# A nanobody against a Variovorax lysozyme inhibitor

The target was a lysozyme inhibitor from Variovorax, or possibly one domain of that protein, and the binder was a nanobody of 116 residues.

Target sequence: MQKAWLKALGPRETDRWLVRREGPAPEPQWVTVDGTRYLLHAFCKPHDCHDNNAIALYDQGSGGIYGLVQRDGRNKLVGAPPPALAPQLERLWREQWRQKN

Starting nanobody: EVQLVESGGGLVQAGGSLRLFCAASGFTVSNYAVAWLRQAPGKRREWVALIGSVGPLYYADSVKDRFTISRDNAKNTVSLQMNSLKPEDTAIYFCARVSEGYKLLWGQGTQVTVSS

The two are predicted to dock like this:
Amino acid sequence: MQKAWLKALGPRETDRWLVRREGPAPEPQWVTVDGTRYLLHAFCKPHDCHDNNAIALYDQGSGGIYGLVQRDGRNKLVGAPPPALAPQLERLWREQWRQKN
Amino acid sequence: EVQLVESGGGLVQAGGSLRLFCAASGFTVSNYAVAWLRQAPGKRREWVALIGSVGPLYYADSVKDRFTISRDNAKNTVSLQMNSLKPEDTAIYFCARVSEGYKLLWGQGTQVTVSS
Repeated sequence: MQKAWLKALGPRETDRWLVRREGPAPEPQWVTVDGTRYLLHAFCKPHDCHDNNAIALYDQGSGGIYGLVQRDGRNKLVGAPPPALAPQLERLWREQWRQKN
Repeated sequence: EVQLVESGGGLVQAGGSLRLFCAASGFTVSNYAVAWLRQAPGKRREWVALIGSVGPLYYADSVKDRFTISRDNAKNTVSLQMNSLKPEDTAIYFCARVSEGYKLLWGQGTQVTVSS
């Protein structure tokens, strides 16, 4: 999983909270998106979680990973998710980091 | 009733510009991901652009740097600015909201025709 995450982030990513996933992180949760089960990981930058956070969908079957990363308030998709998955990543990101009821 | 209504389509010459609007009712547009998709005759529907809660997240490679998705929270609308239009951009354009799960709520579509 860590190797797949580094690949999804790309070679230019050097921020430790992203690269090492250091910071507050709840236990991973199983989610099903369009018939595929993923392990949902979430984590954020210590002391700056509101504008620096991430989610990742890990597919245990393929070993692939897709994510949405917020850095300094700007959101970016990582791992080249299929277009149909992108809106689901945004929804899951909002549920995790913006609309906790 | 939750609804999306597209407008702003029409006939434009190649190289021209057009702006599409998606008016949302029954929900606050800034609380959802909203996308533009398009369907050309004889082709499957394809994703064009996506705007999330903090800004644009996706553009198809074929429209990158020519199209801009944006949101007007005061008017509860999402728009698609289309510049440098090509005949291959001819399609019915649909606005879609991401609902719970993976379901999309669709509008009726607006026709864009780009002539040479």

The site centred on a helical stretch of the target from P83 to R94, flanked by D34 in a loop and by the strand residues L68 and N75 to L77. Numbering ran sequentially along each chain, without an antibody scheme. Every structure and every effect on binding described here came from computation, with nothing measured.

At the start, the nanobody's CDR2 lay against the target's N75 and helical stretch, framework W47 covered the target's P83, A84 and P87, and CDR3 reached the target's D34, P87 and Q88. Each round applied one or two replacements to the incumbent, the best design so far, and was judged against it.

## CDR2 and its neighbours around the target's E90

Round 1 made the replacement G52R in CDR2, and the calculation strongly disfavored it. G52 had only grazed the target's E90, and with arginine there no reliable binding pose emerged. Although arginine could in principle pair with glutamate, the position probably had too little room for it.

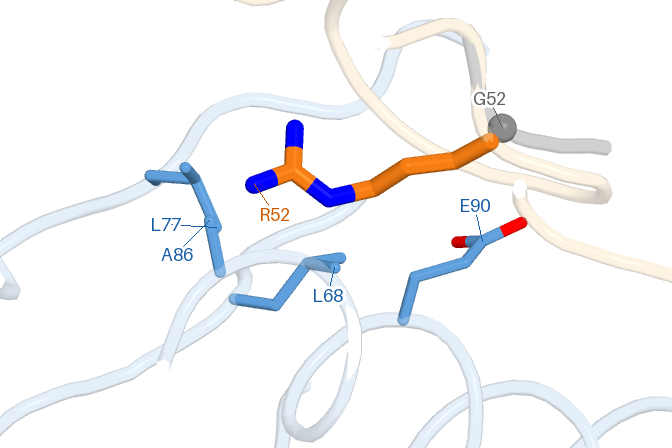
G52R, laid onto the earlier pose, is shown with the old side chain gray, the new one orange and the target's L68, L77, A86 and E90 blue. These views use one predicted model apiece and draw its polar contacts as dashes; the text goes by what most predictions agree on, which may be fewer bonds.

Round 2 combined N31R in CDR1 with G52S, for a large predicted loss. The original residues had made only glancing contact, N31 with the target's R94 and G52 with its E90, and the variant could not be placed with confidence. Repulsion from R94 or crowding at position 52 might have been responsible.

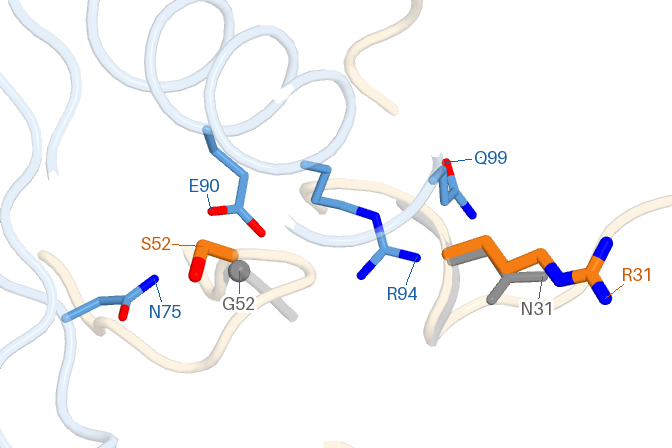
G52S and N31R are laid onto the earlier pose beside the target's N75, E90, R94 and Q99.

In round 3, L57K in CDR2 and S99E in CDR3 sharply decreased predicted affinity. L57 had rested against the target's N75 and E90, whereas S99 had no lasting contact. The pose became uncertain. Losing leucine's nonpolar packing was a plausible cause, but the two replacements were not separated.

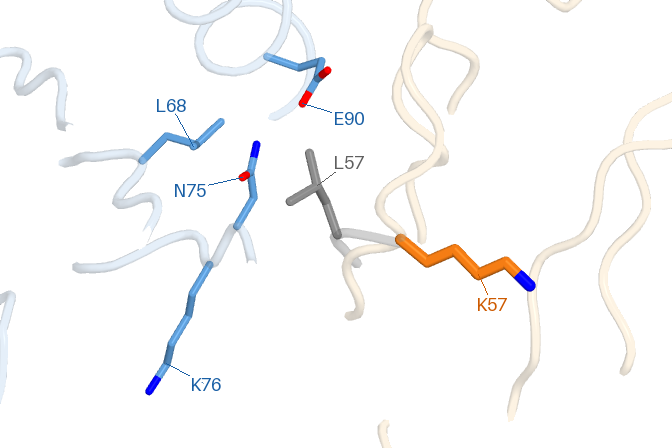
L57K is shown with the target's L68, N75, K76 and E90.

Round 4 paired N31Q with L57T and was heavily disfavored by the calculation. Again no dependable pose was found. Threonine, shorter and more polar than leucine, may have filled the space by the target's N75 and E90 poorly, though the glutamine could also have contributed.

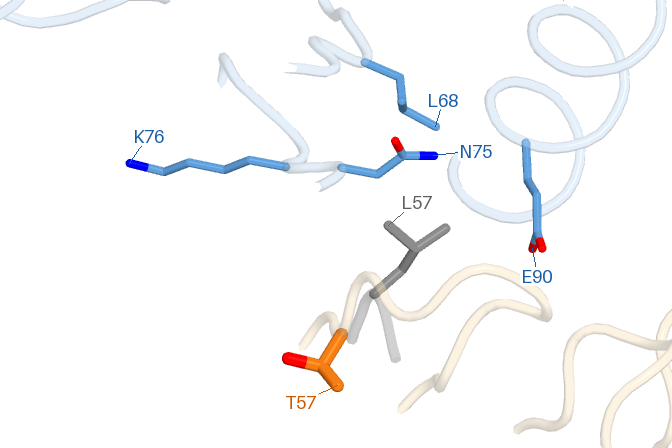
L57T is shown beside the target's L68, N75, K76 and E90.

Round 5 tried N31Y with L57T and gave a predicted loss. It was milder than in round 4, suggesting that tyrosine was better tolerated than glutamine at position 31, but with no settled pose the contacts could not say why. The starting design remained the incumbent.

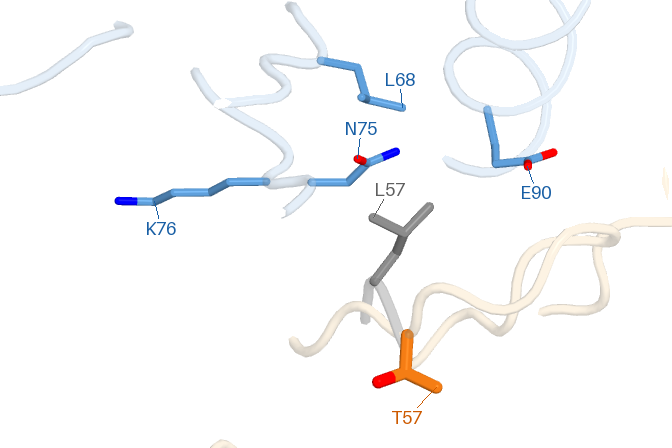
L57T is drawn among the target's L68, N75, K76 and E90.

## The target's D34 and the helical face

Round 6 introduced S53V in CDR2 and Y102R in CDR3, and predicted affinity increased. Y102 had leaned on the target's D34 and Q88; R102 formed a salt bridge with D34 and lay against P82 and A84. V53 gave up serine's side-chain hydrogen bonds to the target's E90 and R94, but packed against E90 and kept its backbone bond to it.

The pose also shifted. The binder's W47 and L50 left the target's P87, L50 reached P83, E100 met P87, and the backbone of V54 bonded to E90. The new charge pair was a likely source of the gain, although neither replacement was tested alone. Both entered the incumbent.

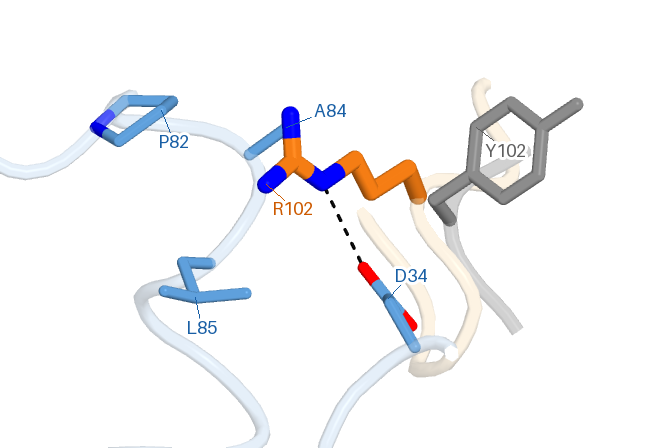
Y102R is shown with the target's D34, P82, A84 and L85, the old binder laid onto the new pose.

Round 7 tested Y58G in CDR2 and produced a large predicted loss. The tyrosine had covered the target's P83, and without it the model found no convincing pose. Aromatic rings pack well on proline, and glycine presumably removed that support while loosening the backbone.

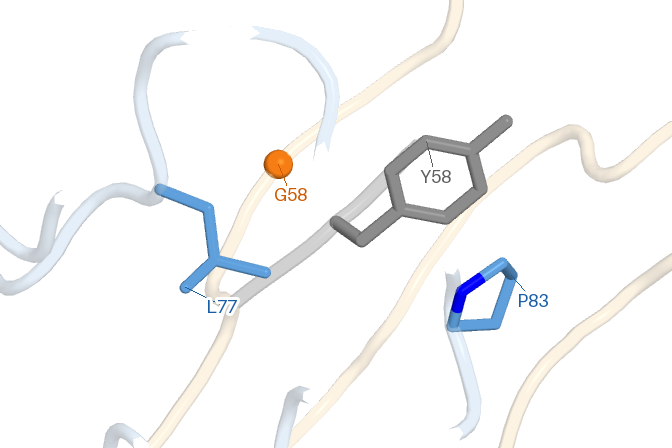
Y58G is shown with the target's L77 and P83.

Round 8, V53S with S99D, was favored by the calculation. The restored serine kept the backbone hydrogen bond to the target's E90 and added one from its hydroxyl, which valine could not supply. D99, like S99, only brushed the target's P87, so contacts revealed no role for it. Both replacements were carried forward. The result hinted that arginine had driven the gain in round 6.

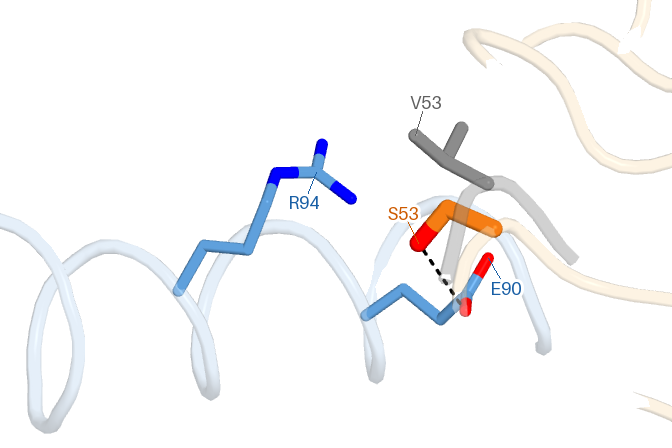
V53S is shown with the target's E90 and R94.

## CDR2 between the target's helix and strand

In round 9, G52P decreased predicted affinity steeply. The light touch of glycine on the target's E90 gave way to an undefined pose. Arginine, serine and proline had now all appeared here in disfavored variants, consistent with a need for glycine's small size or backbone freedom.

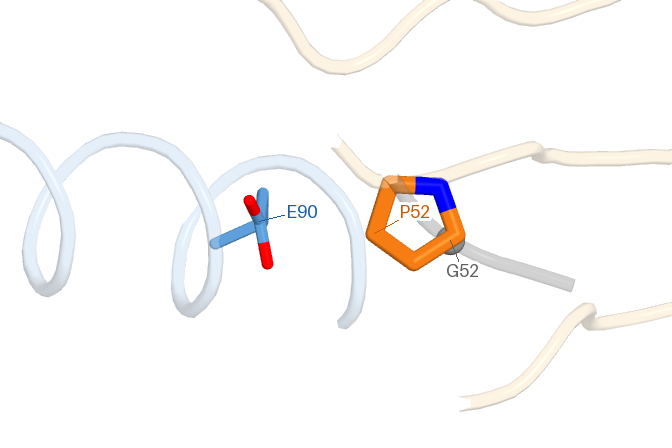
G52P is shown next to the target's E90.

Round 10 tested L57K alone, and the predicted loss was large. In the incumbent, L57 nestled against the target's N75, L77 and E90; with lysine, no trustworthy pose remained. Together with the threonine variants, this suggested a preference for a nonpolar side chain, even with a glutamate nearby.

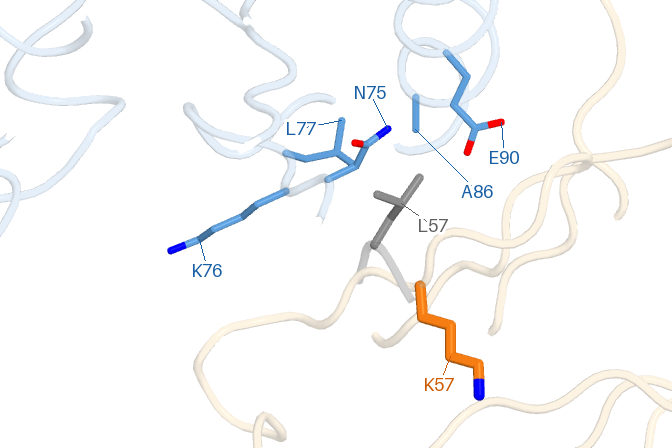
L57K is shown with the target's N75, K76, L77, A86 and E90.

## CDR3 and the rim of the site

Round 11 placed G101K in CDR3 and was strongly disfavored by the calculation. G101 had skimmed the target's D34 and Q88, but the lysine found no stable partner. The binder's E100 traded packing on Q88 for a backbone hydrogen bond, V98 reached the target's A84, and the binder's K64 came near the target's like-charged K76. The side chain seemed to disturb the fit while adding nothing itself.

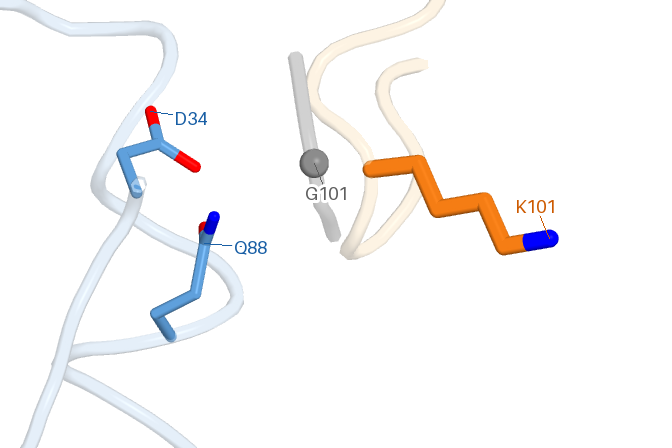
G101K is shown with the target's D34 and Q88.

With Y58F and R102K in round 12, predicted affinity decreased. F58 still covered the target's P83, and K102 still touched A84, but the salt bridge to D34 disappeared. The binder's A33 and L50 also lost the target's P87 and A86, respectively. Lysine may have lacked the reach and geometry of arginine's guanidinium group, though Y58F could have shared the cost.

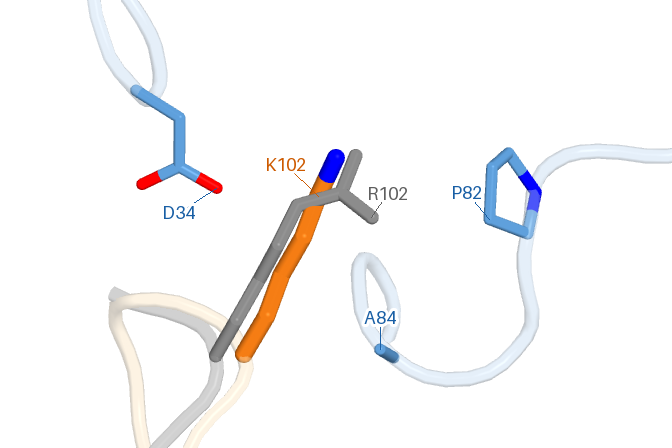
R102K is shown with the target's D34, P82 and A84.

Round 13 joined Y58F to G101D, another predicted loss. F58 again kept the target's P83, while D101, like lysine before it, held no regular contact. The binder's L57 gained a backbone hydrogen bond to the target's L77, but E100 stopped packing on Q88 and the binder's K64 again approached the target's K76. Similar changes with opposite charges suggested a problem of bulk or backbone shape at position 101, although the missing hydroxyl at 58 remained a possible factor.

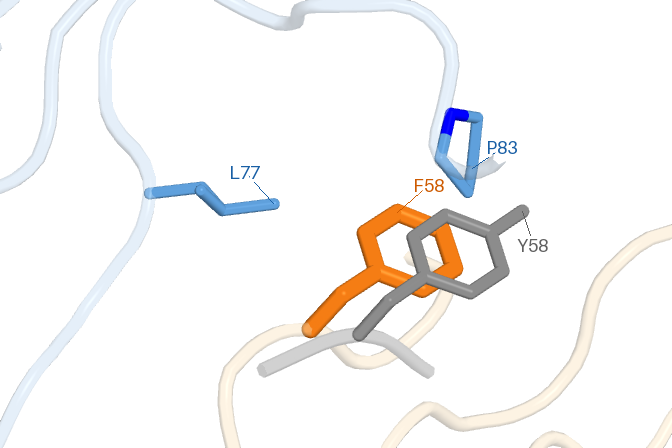
Y58F is shown with the target's L77 and P83.

## The polar side of the target's helix

Round 14 combined S53G with E100P in CDR3, and the calculation disfavored the pair. G53 retained only the backbone bond to the target's E90. E100 had lain along the target's P87, Q88 and R91 and formed a salt bridge with R91, whereas P100 merely grazed D34 and Q88. New contacts, including a backbone bond from the binder's G101 to D34, evidently did not make up the difference.

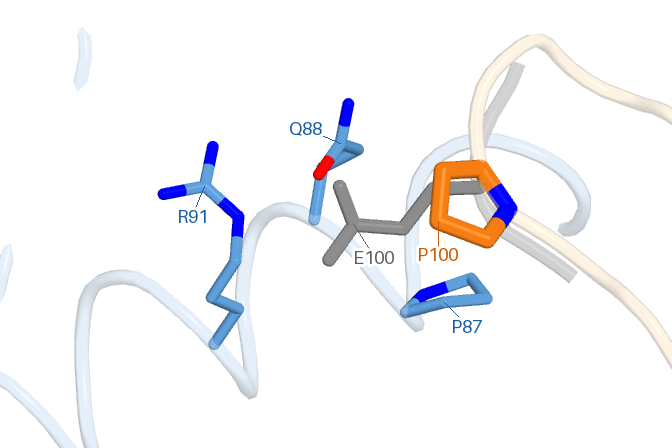
E100P is shown with the target's P87, Q88 and R91.

Round 15 isolated S53G and gave a large predicted loss. The hydroxyl's bond to the target's E90 vanished, and the binder's L50 and E100 slipped off P83 and P87, respectively, although V98 gained A84. Serine thus appeared to steady the wider interface. Since this loss exceeded that of round 14, E100P had apparently softened it, despite removing a salt bridge.

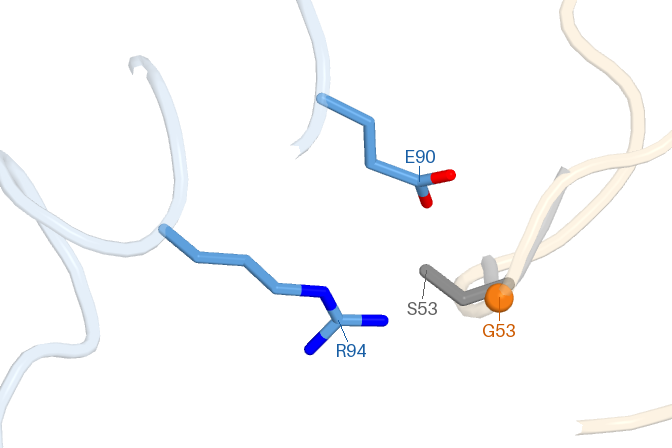
S53G is shown with the target's E90 and R94.

In round 16, V98I and E100Q in CDR3 markedly decreased predicted affinity. The larger I98 touched the target's A84 as well as P87. Neutral Q100 lost the salt bridge to R91 and the packing along the helix, making only a backbone bond to Q88. The binder's L57 gained a backbone bond to the target's L77. Either the lost charge or the added bulk could have explained the outcome.

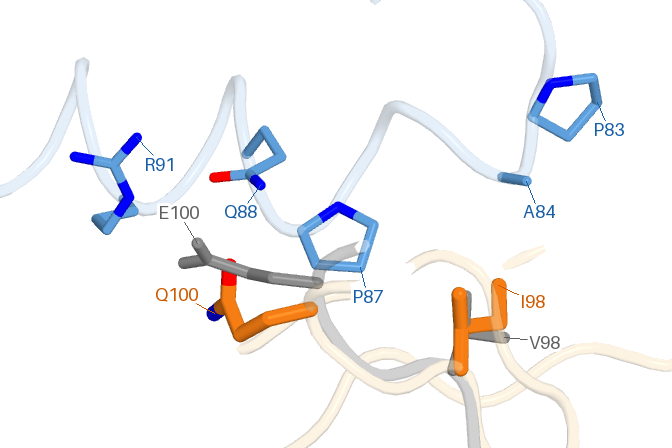
E100Q and V98I are shown with the target's P83, A84, P87, Q88 and R91.

## The strand surface at the target's L68 and L77

Round 17 made P56V in CDR2, for a predicted gain. P56 had scarcely reached the target's N75, while V56 packed against L68, N75, L77 and E90, much of the surface previously covered by the binder's L57. Valine's branched, nonpolar side chain suited the two target leucines, and removing proline may have freed the loop to settle there. The replacement was kept.

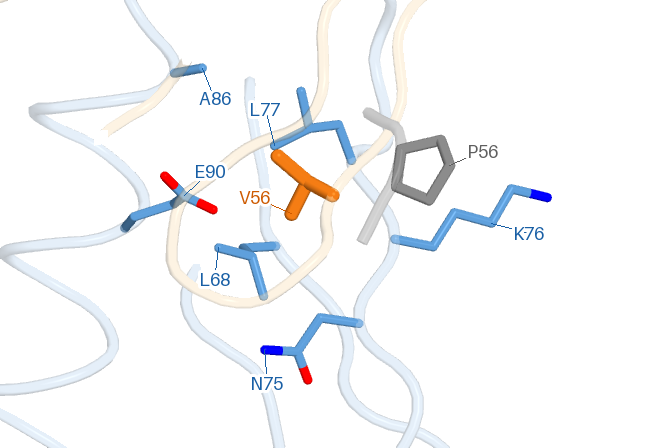
P56V is shown with the target's L68, N75, K76, L77, A86 and E90, the old binder laid onto the new pose.

## What the target asked of a binder

The best design was that of round 17, which differed from the start by P56V, S99D and Y102R. Its predicted affinity was far higher, and its interface was modelled with confidence.

Final nanobody: EVQLVESGGGLVQAGGSLRLFCAASGFTVSNYAVAWLRQAPGKRREWVALIGSVGVLYYADSVKDRFTISRDNAKNTVSLQMNSLKPEDTAIYFCARVDEGRKLLWGQGTQVTVSS

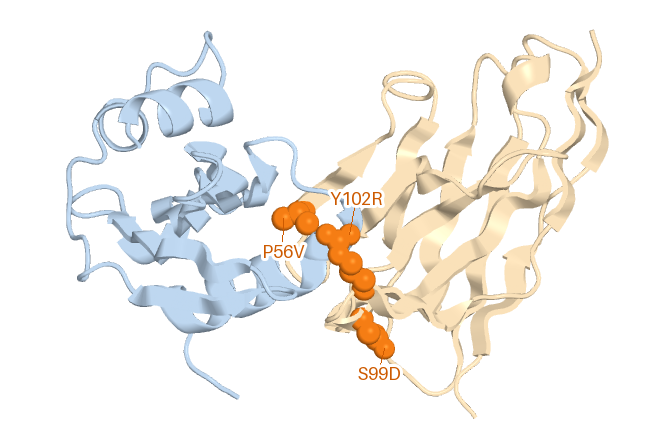
The whole final complex is shown with the target pale blue, the binder pale orange and the side chains that differ from the start as orange spheres.

The predictions favored nonpolar cover for the target's P83, A84, A86 and P87, supplied by the binder's A33, W47, L50, V98 and the aromatic ring of Y58. They favored valine at binder position 56, against the target's L68 and L77, and retaining leucine at 57, although it no longer made a steady contact in the final model.

Among polar contacts, they favored a small hydroxyl at position 53, bonding to the target's E90 and R94, with the backbone of V54 engaging N75 and E90. Arginine at 102 and glutamate at 100 supplied salt bridges to the target's D34 and R91, though neither was tested in isolation.

The predictions argued against replacing glycine at 52 or 101, stripping the side chain from 53 or 58, and putting polar residues at 57. Proximity to an acidic target residue was not enough to make a positive charge useful: it was favored only where the model showed it reaching its partner.